The starting design is a 64-residue minibinder with two helices, modelled against small ribosomal subunit protein uS9 from Bacillus subtilis. Every structure and binding outcome here is computed rather than measured.

Target sequence: AQVQYYGTGRRKSSVARVRLVPGEGRIVVNNREISEHIPSAALIEDIKQPLTLTETAGTYDVLVNVHGGGLSGQAGAIRHGIARALLEADPEYRTTLKRAGLLTRDARMKERKKYGLKGARRAPQFSKR

Starting binder sequence: SEEARREAEERLRRVYNVMLPQVIYAIERGLETGDYARSRAHLRAILRIHFRRMRRIVAEYRAQ

A model of the two together, with the target as the first chain:
Amino acid sequence: AQVQYYGTGRRKSSVARVRLVPGEGRIVVNNREISEHIPSAALIEDIKQPLTLTETAGTYDVLVNVHGGGLSGQAGAIRHGIARALLEADPEYRTTLKRAGLLTRDARMKERKKYGLKGARRAPQFSKR
Amino acid sequence: SEEARREAEERLRRVYNVMLPQVIYAIERGLETGDYARSRAHLRAILRIHFRRMRRIVAEYRAQ
């Protein structure tokens, strides 16, 4: 039987069911490649955060069924679900994921700025780029 | 100590358990596609990631 790690993520009214299977780093959302479902590079980067921080991005394919909410809420739900699925794979990821705030449904940690020269916090301080 | 050694062994076992399904996937994918060069490169990447974790676990154990 194929090994799978499952996590459910939630953000606002969005619910994401996430499965991690051994793979090559593909992310499929509702039977479409992630960029087709969520055409926002910023949101895609947010979704990948748990995989980047645990250094597992090239070792799993991520299969997602998500519903409800808008794209921003869905991205948050997916990110949360990936983090929970990674914990099922290996509890040692907990420290890294918890420190980044990725294990709560509300992952509104204090927003860290990217150190570019422009556009760090112009809109309401809690909006994202 | 014996407790520290047992903890390190458990940590190493967990790394092995995560790594093994990934290795199996890479081998099976190579057999399905016939692209053995890609399969070998993928295996090398998997091993590099997990052996780095194993080396870190051993180093932490020895520093106790």
């Amino acid at each position: 039987a194929q090994v799978q790690y499952y996590g459910t993520g939630r953000r606002k009214s969005s619910v994401a069911r996430v499965r991690l299977v051994p793979g090559e780093g593909r992310i499929v959302v509702n039977n479409r490649e992630i960029s087709e479902h969520i055409p926002s590079a910023a949101l895609i980067e947010d979704i990948k955060q748990p995989l980047t921080l645990t250094e597992t991005a090239g070792t799993y394919d991520v299969l997602v069924n998500v519903h409800g909410g808008g794209l921003s809420g869905q991205a948050g739900a997916i990110r949360h679900g990936i983090a929970r699925a990674l914990l099922e794979a290996d509890p040692e990821y907990r420290t890294t994921l918890k420190r980044a705030g990725l294990l709560t449904r509300d992952a509104r940690m204090k927003e860290r700025k990217k150190y570019g020269l422009k556009g760090a916090r112009r809109a309401p301080q809690f909006s994202k780029r | 100590s014996e407790e520290a050694r047992r903890e390190a062994e458990e940590r190493l076992r967990r790394v092995y358990n995560v790594m093994l399904p990934q290795v199996i996937y890479a081998i099976e994918r190579g057999l399905e596609t016939g692209d053995y060069a890609r399969s070998r490169a993928h295996l090398r990447a998997i091993l590099r990631i997990h052996f780095r974790r194993m080396r870190r676990i051993v180093a932490e154990y020895r520093a106790q």

On the binder's first helix, R11 and R14 form salt bridges with target E92, while P21 rests on target V3, Q22 on target T59, and Y25 on target P22 and G23. On the second helix, R38 and H42 meet target E24, R52 pairs with target E55, and R53 reaches target D90, E92 and Y93. This design is the first running best.

## Round 1

Binder Q22 lies against target T59, Y25 touches target P22 and G23 and hydrogen-bonds to E24, and binder F51 has no steady contact. What's the binding outcome of Q22I+Y25F+F51G?

Prediction: A reduction, with no reliable bound pose. Losing two polar groups may cost interactions, and glycine may loosen the second helix, but these effects cannot be separated.

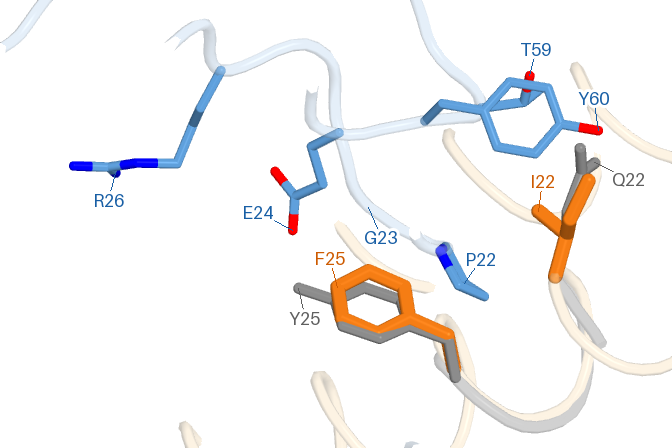
Y25F and Q22I (old side chains gray, new orange) with target P22, G23, E24, R26, T59 and Y60 (blue). These views use one predicted model apiece and draw its polar contacts as dashes; the text follows the consensus of the predictions, so the two can differ.

## Round 2

Binder L31, A45 and R62 make no lasting contact with the target. How would you characterise the impact of L31R+A45L+R62L on the bound state?

Prediction: The bound state is destabilised, and the binder's placement becomes uncertain. The original contacts do not explain why.

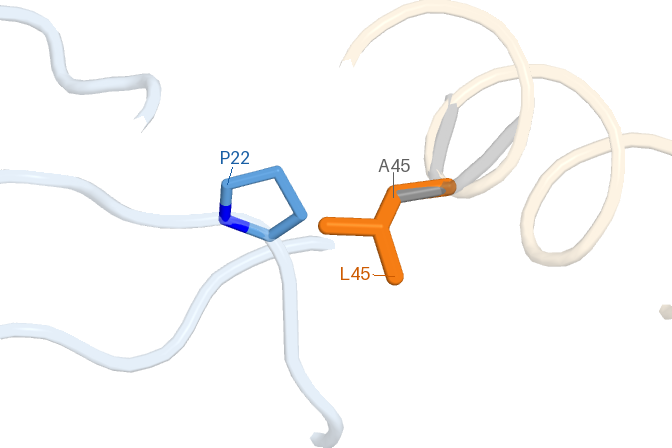
A45L near target P22, with the old binder overlaid on the new pose.

## Round 3

Binder R14 forms a salt bridge with target E92, R38 with target E24, and R53 with target D90 and E92. Does R14M+R38K+R53H weaken the interaction between the binder and the target?

Prediction: Yes, it weakens the interaction, and no convincing pose emerges. Methionine is uncharged and histidine mostly so, which probably deprives target D90 and E92 of positive partners.

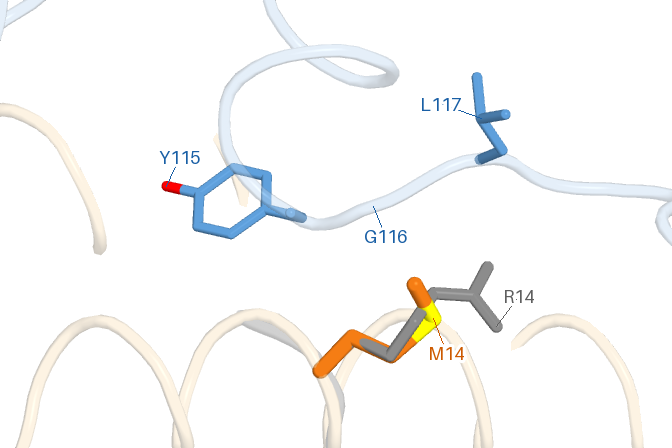
R14M near target Y115, G116 and L117, with the old binder overlaid on the new pose.

## Round 4

Binder V18, on the first helix, only grazes target Y60 and A89, while binder N17 and L47 have no steady contacts. Does N17R+V18E+L47F improve binding, or is it a liability?

Prediction: It improves binding, and all three replacements enter the running best. E18 hydrogen-bonds to target Y60 and Y93 and nestles against both, despite the nearby negative charge of target D90. Binder R17 and F47 form no steady contacts, and R53 loses its salt bridge to target E92. A carboxylate accepting bonds from two tyrosines is the likeliest gain, though this round does not isolate it.

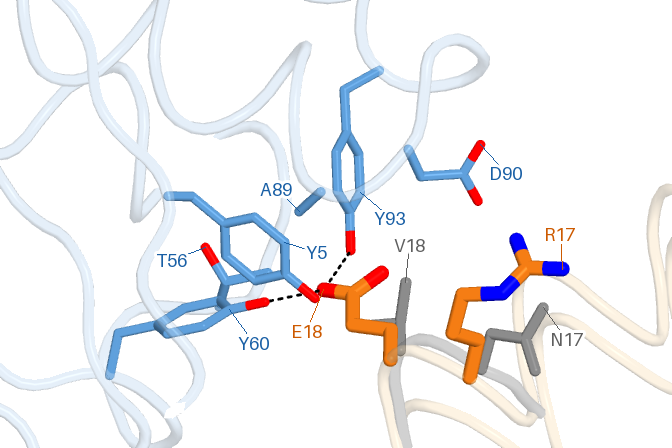
V18E and N17R with target Y5, T56, Y60, A89, D90 and Y93.

## Round 5

Binder E18 links target Y60 and Y93 while sitting close to the target's acidic D90. Does E18Q disrupt the binder's association with the target?

Prediction: Yes, association is weakened, so E18 stays. Q18 hydrogen-bonds to target D90, Y93 and the backbone of A89, but gives up Y60. New contacts elsewhere, including a salt bridge from binder R56 to target E55, do not compensate. Engaging both tyrosines seems to matter more than relieving charge repulsion.

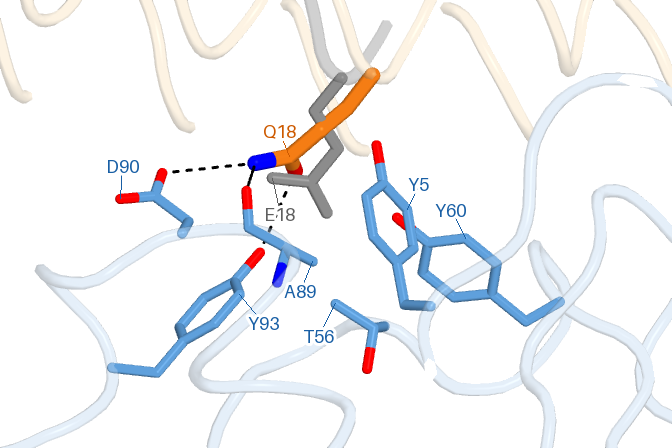
E18Q with target Y5, T56, Y60, A89, D90 and Y93.

## Round 6

In the running best, binder Q22 leans on target T59 and hydrogen-bonds to it. What's the binding outcome of Q22I?

Prediction: A large reduction, leaving no dependable pose. Branched, nonpolar isoleucine may suit this polar target loop less well than flexible glutamine does. The same replacement may have contributed to the loss in round 1.

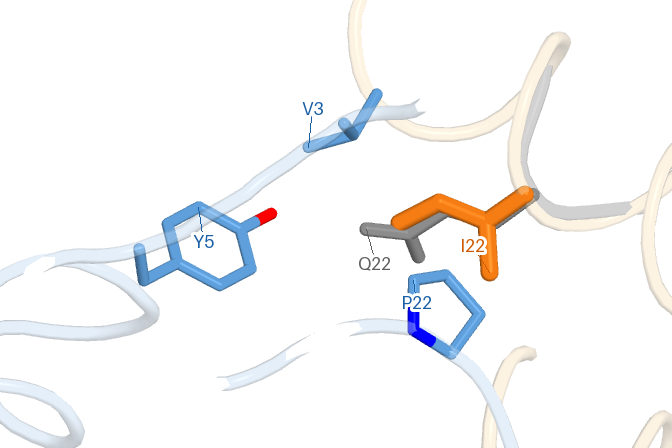
Q22I near target V3, Y5 and P22, with the old binder overlaid on the new pose.

## Round 7

Binder Q22 bonds to target T59, R52 now only brushes target E55, and R53 pairs with target D90 and hydrogen-bonds to Y93. How would you characterise the impact of Q22S+R52K+R53W on the bound state?

Prediction: The bound state is greatly destabilised, with no clear docking arrangement. Serine has less reach than glutamine, and tryptophan cannot form a salt bridge, so either could contribute.

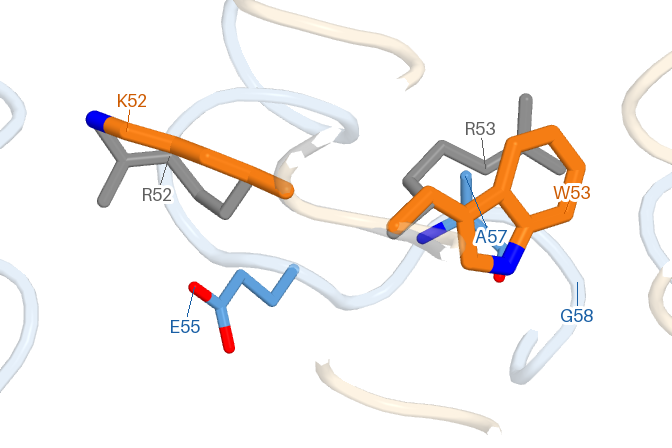
R53W and R52K near target E55, A57 and G58, with the old binder overlaid on the new pose.

## Round 8

On the binder's second helix, A45 and A63 have no steady contacts, and R38 forms a salt bridge with target E24. Does R38H+A45K+A63S weaken the interaction?

Prediction: No, the interaction tightens, and all three replacements are carried forward. H38 lies against target E24 and hydrogen-bonds to it, K45 reaches target G58, and S63 finds no steady partner. These loop contacts may outweigh what is lost: binder Q22's hold on target T59, and a bond from binder H42 to the backbone of target G58. No single replacement can take the credit.

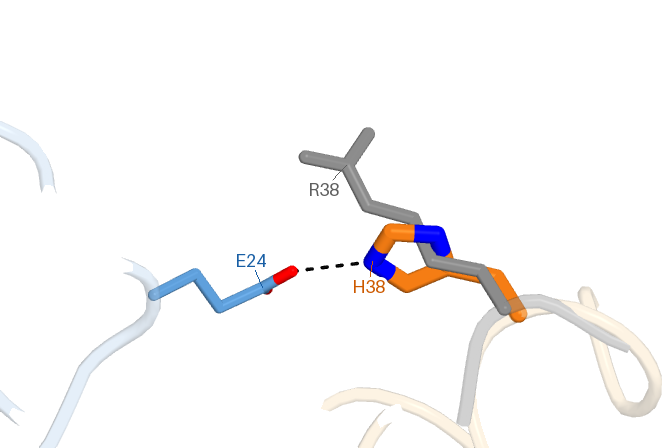
R38H with target E24.

## Round 9

Binder H42 hydrogen-bonds to the backbone of target G23 and rests against target E24. Does H42T improve binding, or is it a liability?

Prediction: It's a severe liability, and the binder cannot be placed with confidence. Threonine is probably too short to reach the loop backbone or cover target E24 as the histidine ring does.

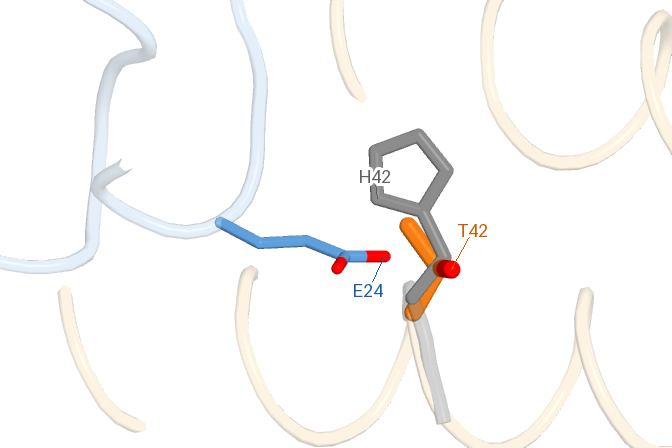
H42T near target E24, with the old binder overlaid on the new pose.

## Round 10

Binder R14 forms salt bridges with both D90 and E92 of the target. Does R14K disrupt the association?

Prediction: Yes, association is badly disrupted. K14 merely skims target D90 and P91, and both bridges vanish, although binder Q22 gains contact with target T59 and R56 with target E55. Positive charge alone appears insufficient: arginine's broad guanidinium group can span two carboxylates more readily than lysine's single amine.

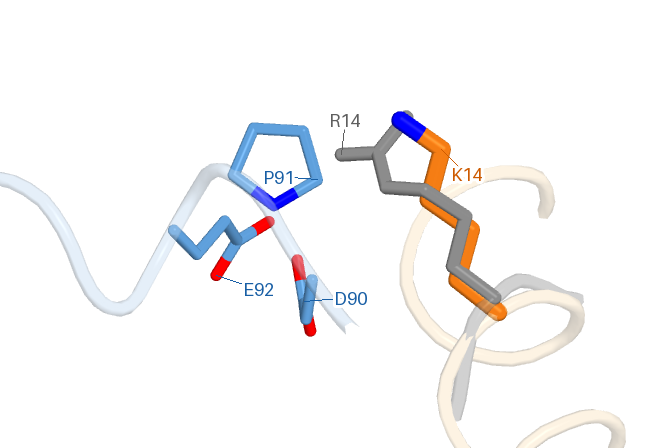
R14K with target D90, P91 and E92.

## Round 11

Binder Y16, on the first helix, has no steady contact with the target. What's the binding outcome of Y16L?

Prediction: An improvement, and L16 joins the running best. It has no steady target partner either, so contacts do not explain the gain. Leucine's preference for helices might help support the binder's fold.

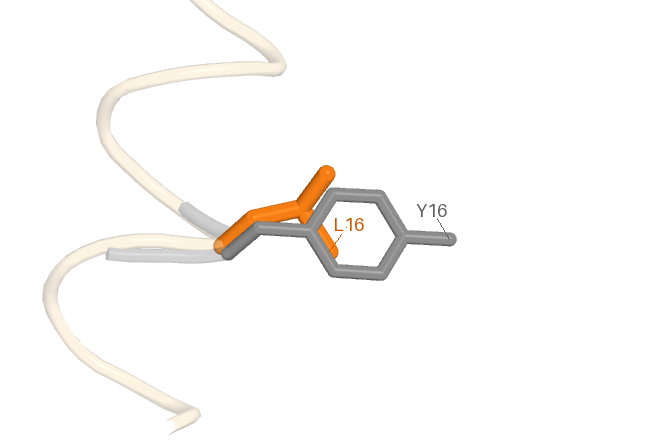
Y16L, with no target residue close enough to be drawn.

## Round 12

Binder R11 pairs with target E92, E18 bonds to target Y60 and Y93, and H38 bonds to target E24. How would you characterise the impact of R11K+E18Y+H38Y on the bound state?

Prediction: The bound state is strongly destabilised, and no trustworthy pose remains. A bulky tyrosine may crowd the site that E18 fills, but the other two replacements also alter polar contacts and could share the blame.

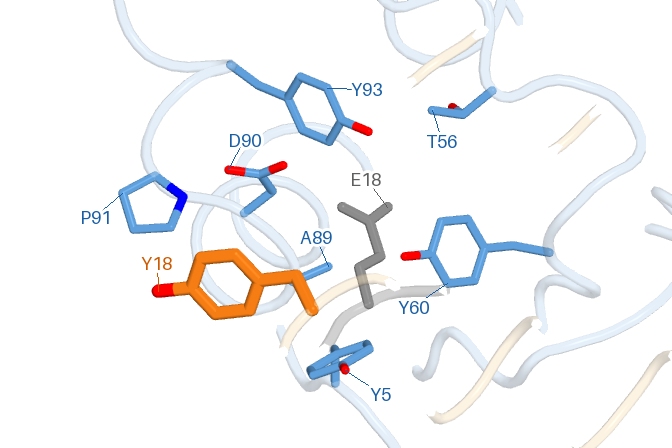
E18Y with target Y5, T56, Y60, A89, D90, P91 and Y93.

## Round 13

Binder I49, on the second helix, makes only glancing contact with target E55, A57 and T59. Does I49K weaken the interaction?

Prediction: No, the interaction is essentially unaffected, and the running best keeps I49. K49 hydrogen-bonds to the backbone of target T54 and lies along target E55. Meanwhile, binder R14 loses its packing against target D90, as does R53 against target Y93, so gains and losses may cancel.

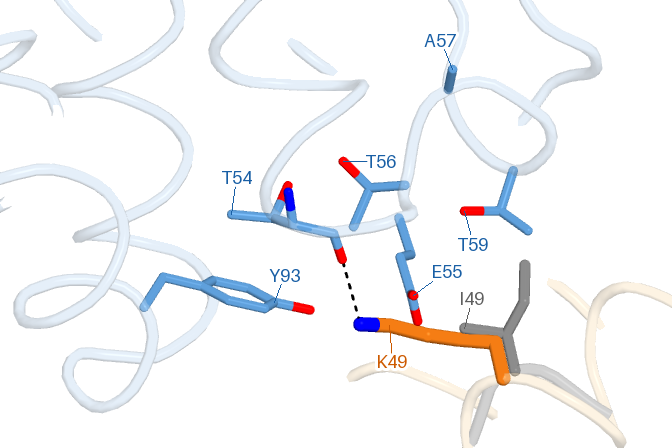
I49K with target T54, E55, T56, A57, T59 and Y93.

## Round 14

Binder R17 grazes target Y5, Y25 covers target P22 and G23, and H42 holds target G23 and E24. Does R17L+Y25T+H42N improve binding, or is it a liability?

Prediction: It's a major liability, with no well-defined complex. Two rings that meet the same stretch of target give way to smaller side chains, which plausibly loosens that end of the interface.

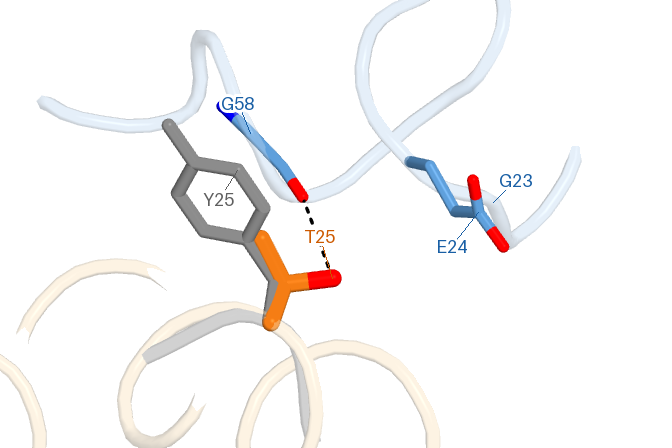
Y25T near target G23, E24 and G58, with the old binder overlaid on the new pose.

## Round 15

In the running best, binder Q22 again touches target T59, K45 rests on target G58, and I49 skims target E55, A57 and T59. Does Q22L+K45N+I49V disrupt the association?

Prediction: Yes, association is severely disrupted, and the pose is uncertain. All three positions face one target loop, where shorter side chains at binder positions 45 and 49 and a nonpolar one at 22 may together spoil the fit.

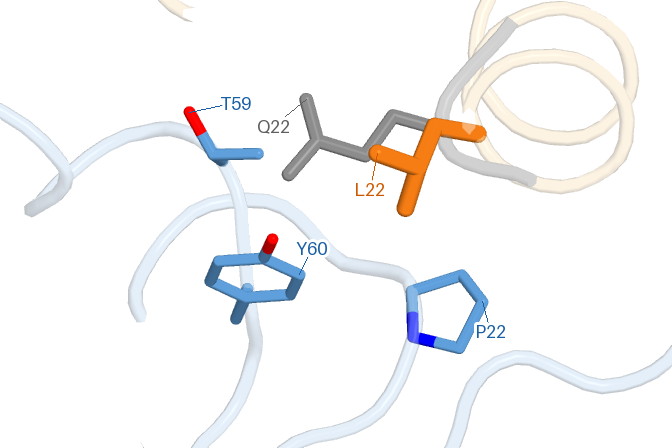
Q22L with target P22, T59 and Y60.

## Round 16

Binder R14 bridges target D90 and E92, E18 links target Y60 and Y93, and R52 pairs with target E55. What's the binding outcome of R14H+E18Y+R52Y?

Prediction: A large reduction, without a credible bound arrangement. Rings replace three charged side chains, probably dismantling their polar network. This agrees with the single replacements at binder positions 14 and 18, but leaves the share of R52Y unknown.

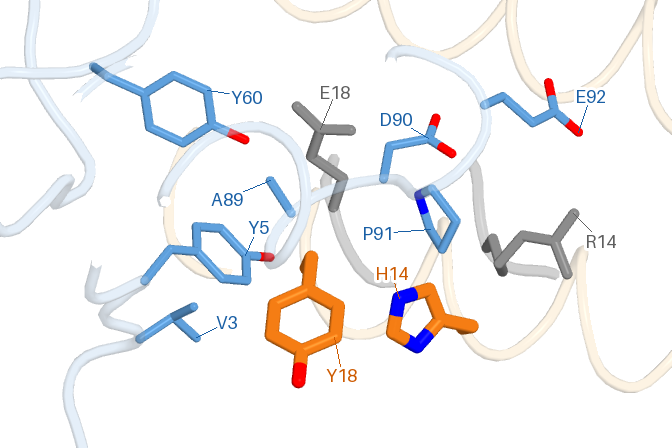
E18Y and R14H with target V3, Y5, Y60, A89, D90, P91 and E92.

## What does this target want from a binder?

The overall best design comes from round 11 and carries Y16L+N17R+V18E+R38H+A45K+L47F+A63S. It is predicted to bind far better than the starting design, with moderate confidence in the modelled interface.

Final binder sequence: SEEARREAEERLRRVLREMLPQVIYAIERGLETGDYAHSRAHLRKIFRIHFRRMRRIVAEYRSQ

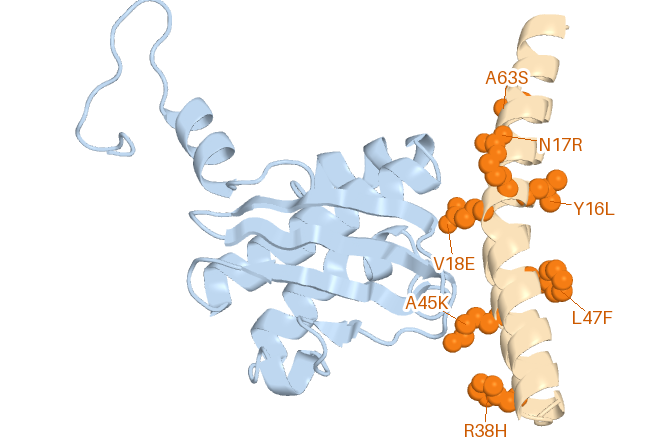
The whole final complex, with the target pale blue, the binder pale orange and side chains that differ from the start as orange spheres.

The predictions favor arginines at binder positions 11, 14 and 53, around the target's acidic D90 and E92. The evidence is clearest at 14, where even lysine falls far short. Beside them, they favor glutamate at binder position 18, hydrogen-bonding to both target Y60 and Y93.

Along target P22 to E24, the favored binder side chains are rings: Y25 for packing, and H38 and H42 for packing and hydrogen bonds, though only H42 is tested alone. Along target E55 to T59, the best model places long, polar side chains, namely binder Q22, K45 and R52, while position 49 accepts either isoleucine or lysine. Away from the contacts, leucine is favored over tyrosine at binder position 16.

The predictions argue against swapping binder R14 for lysine, neutralising E18, shortening H42 or making Q22 nonpolar. Tyrosine at 18 and ring side chains at 53 also look unfavorable, although they appear only alongside other replacements.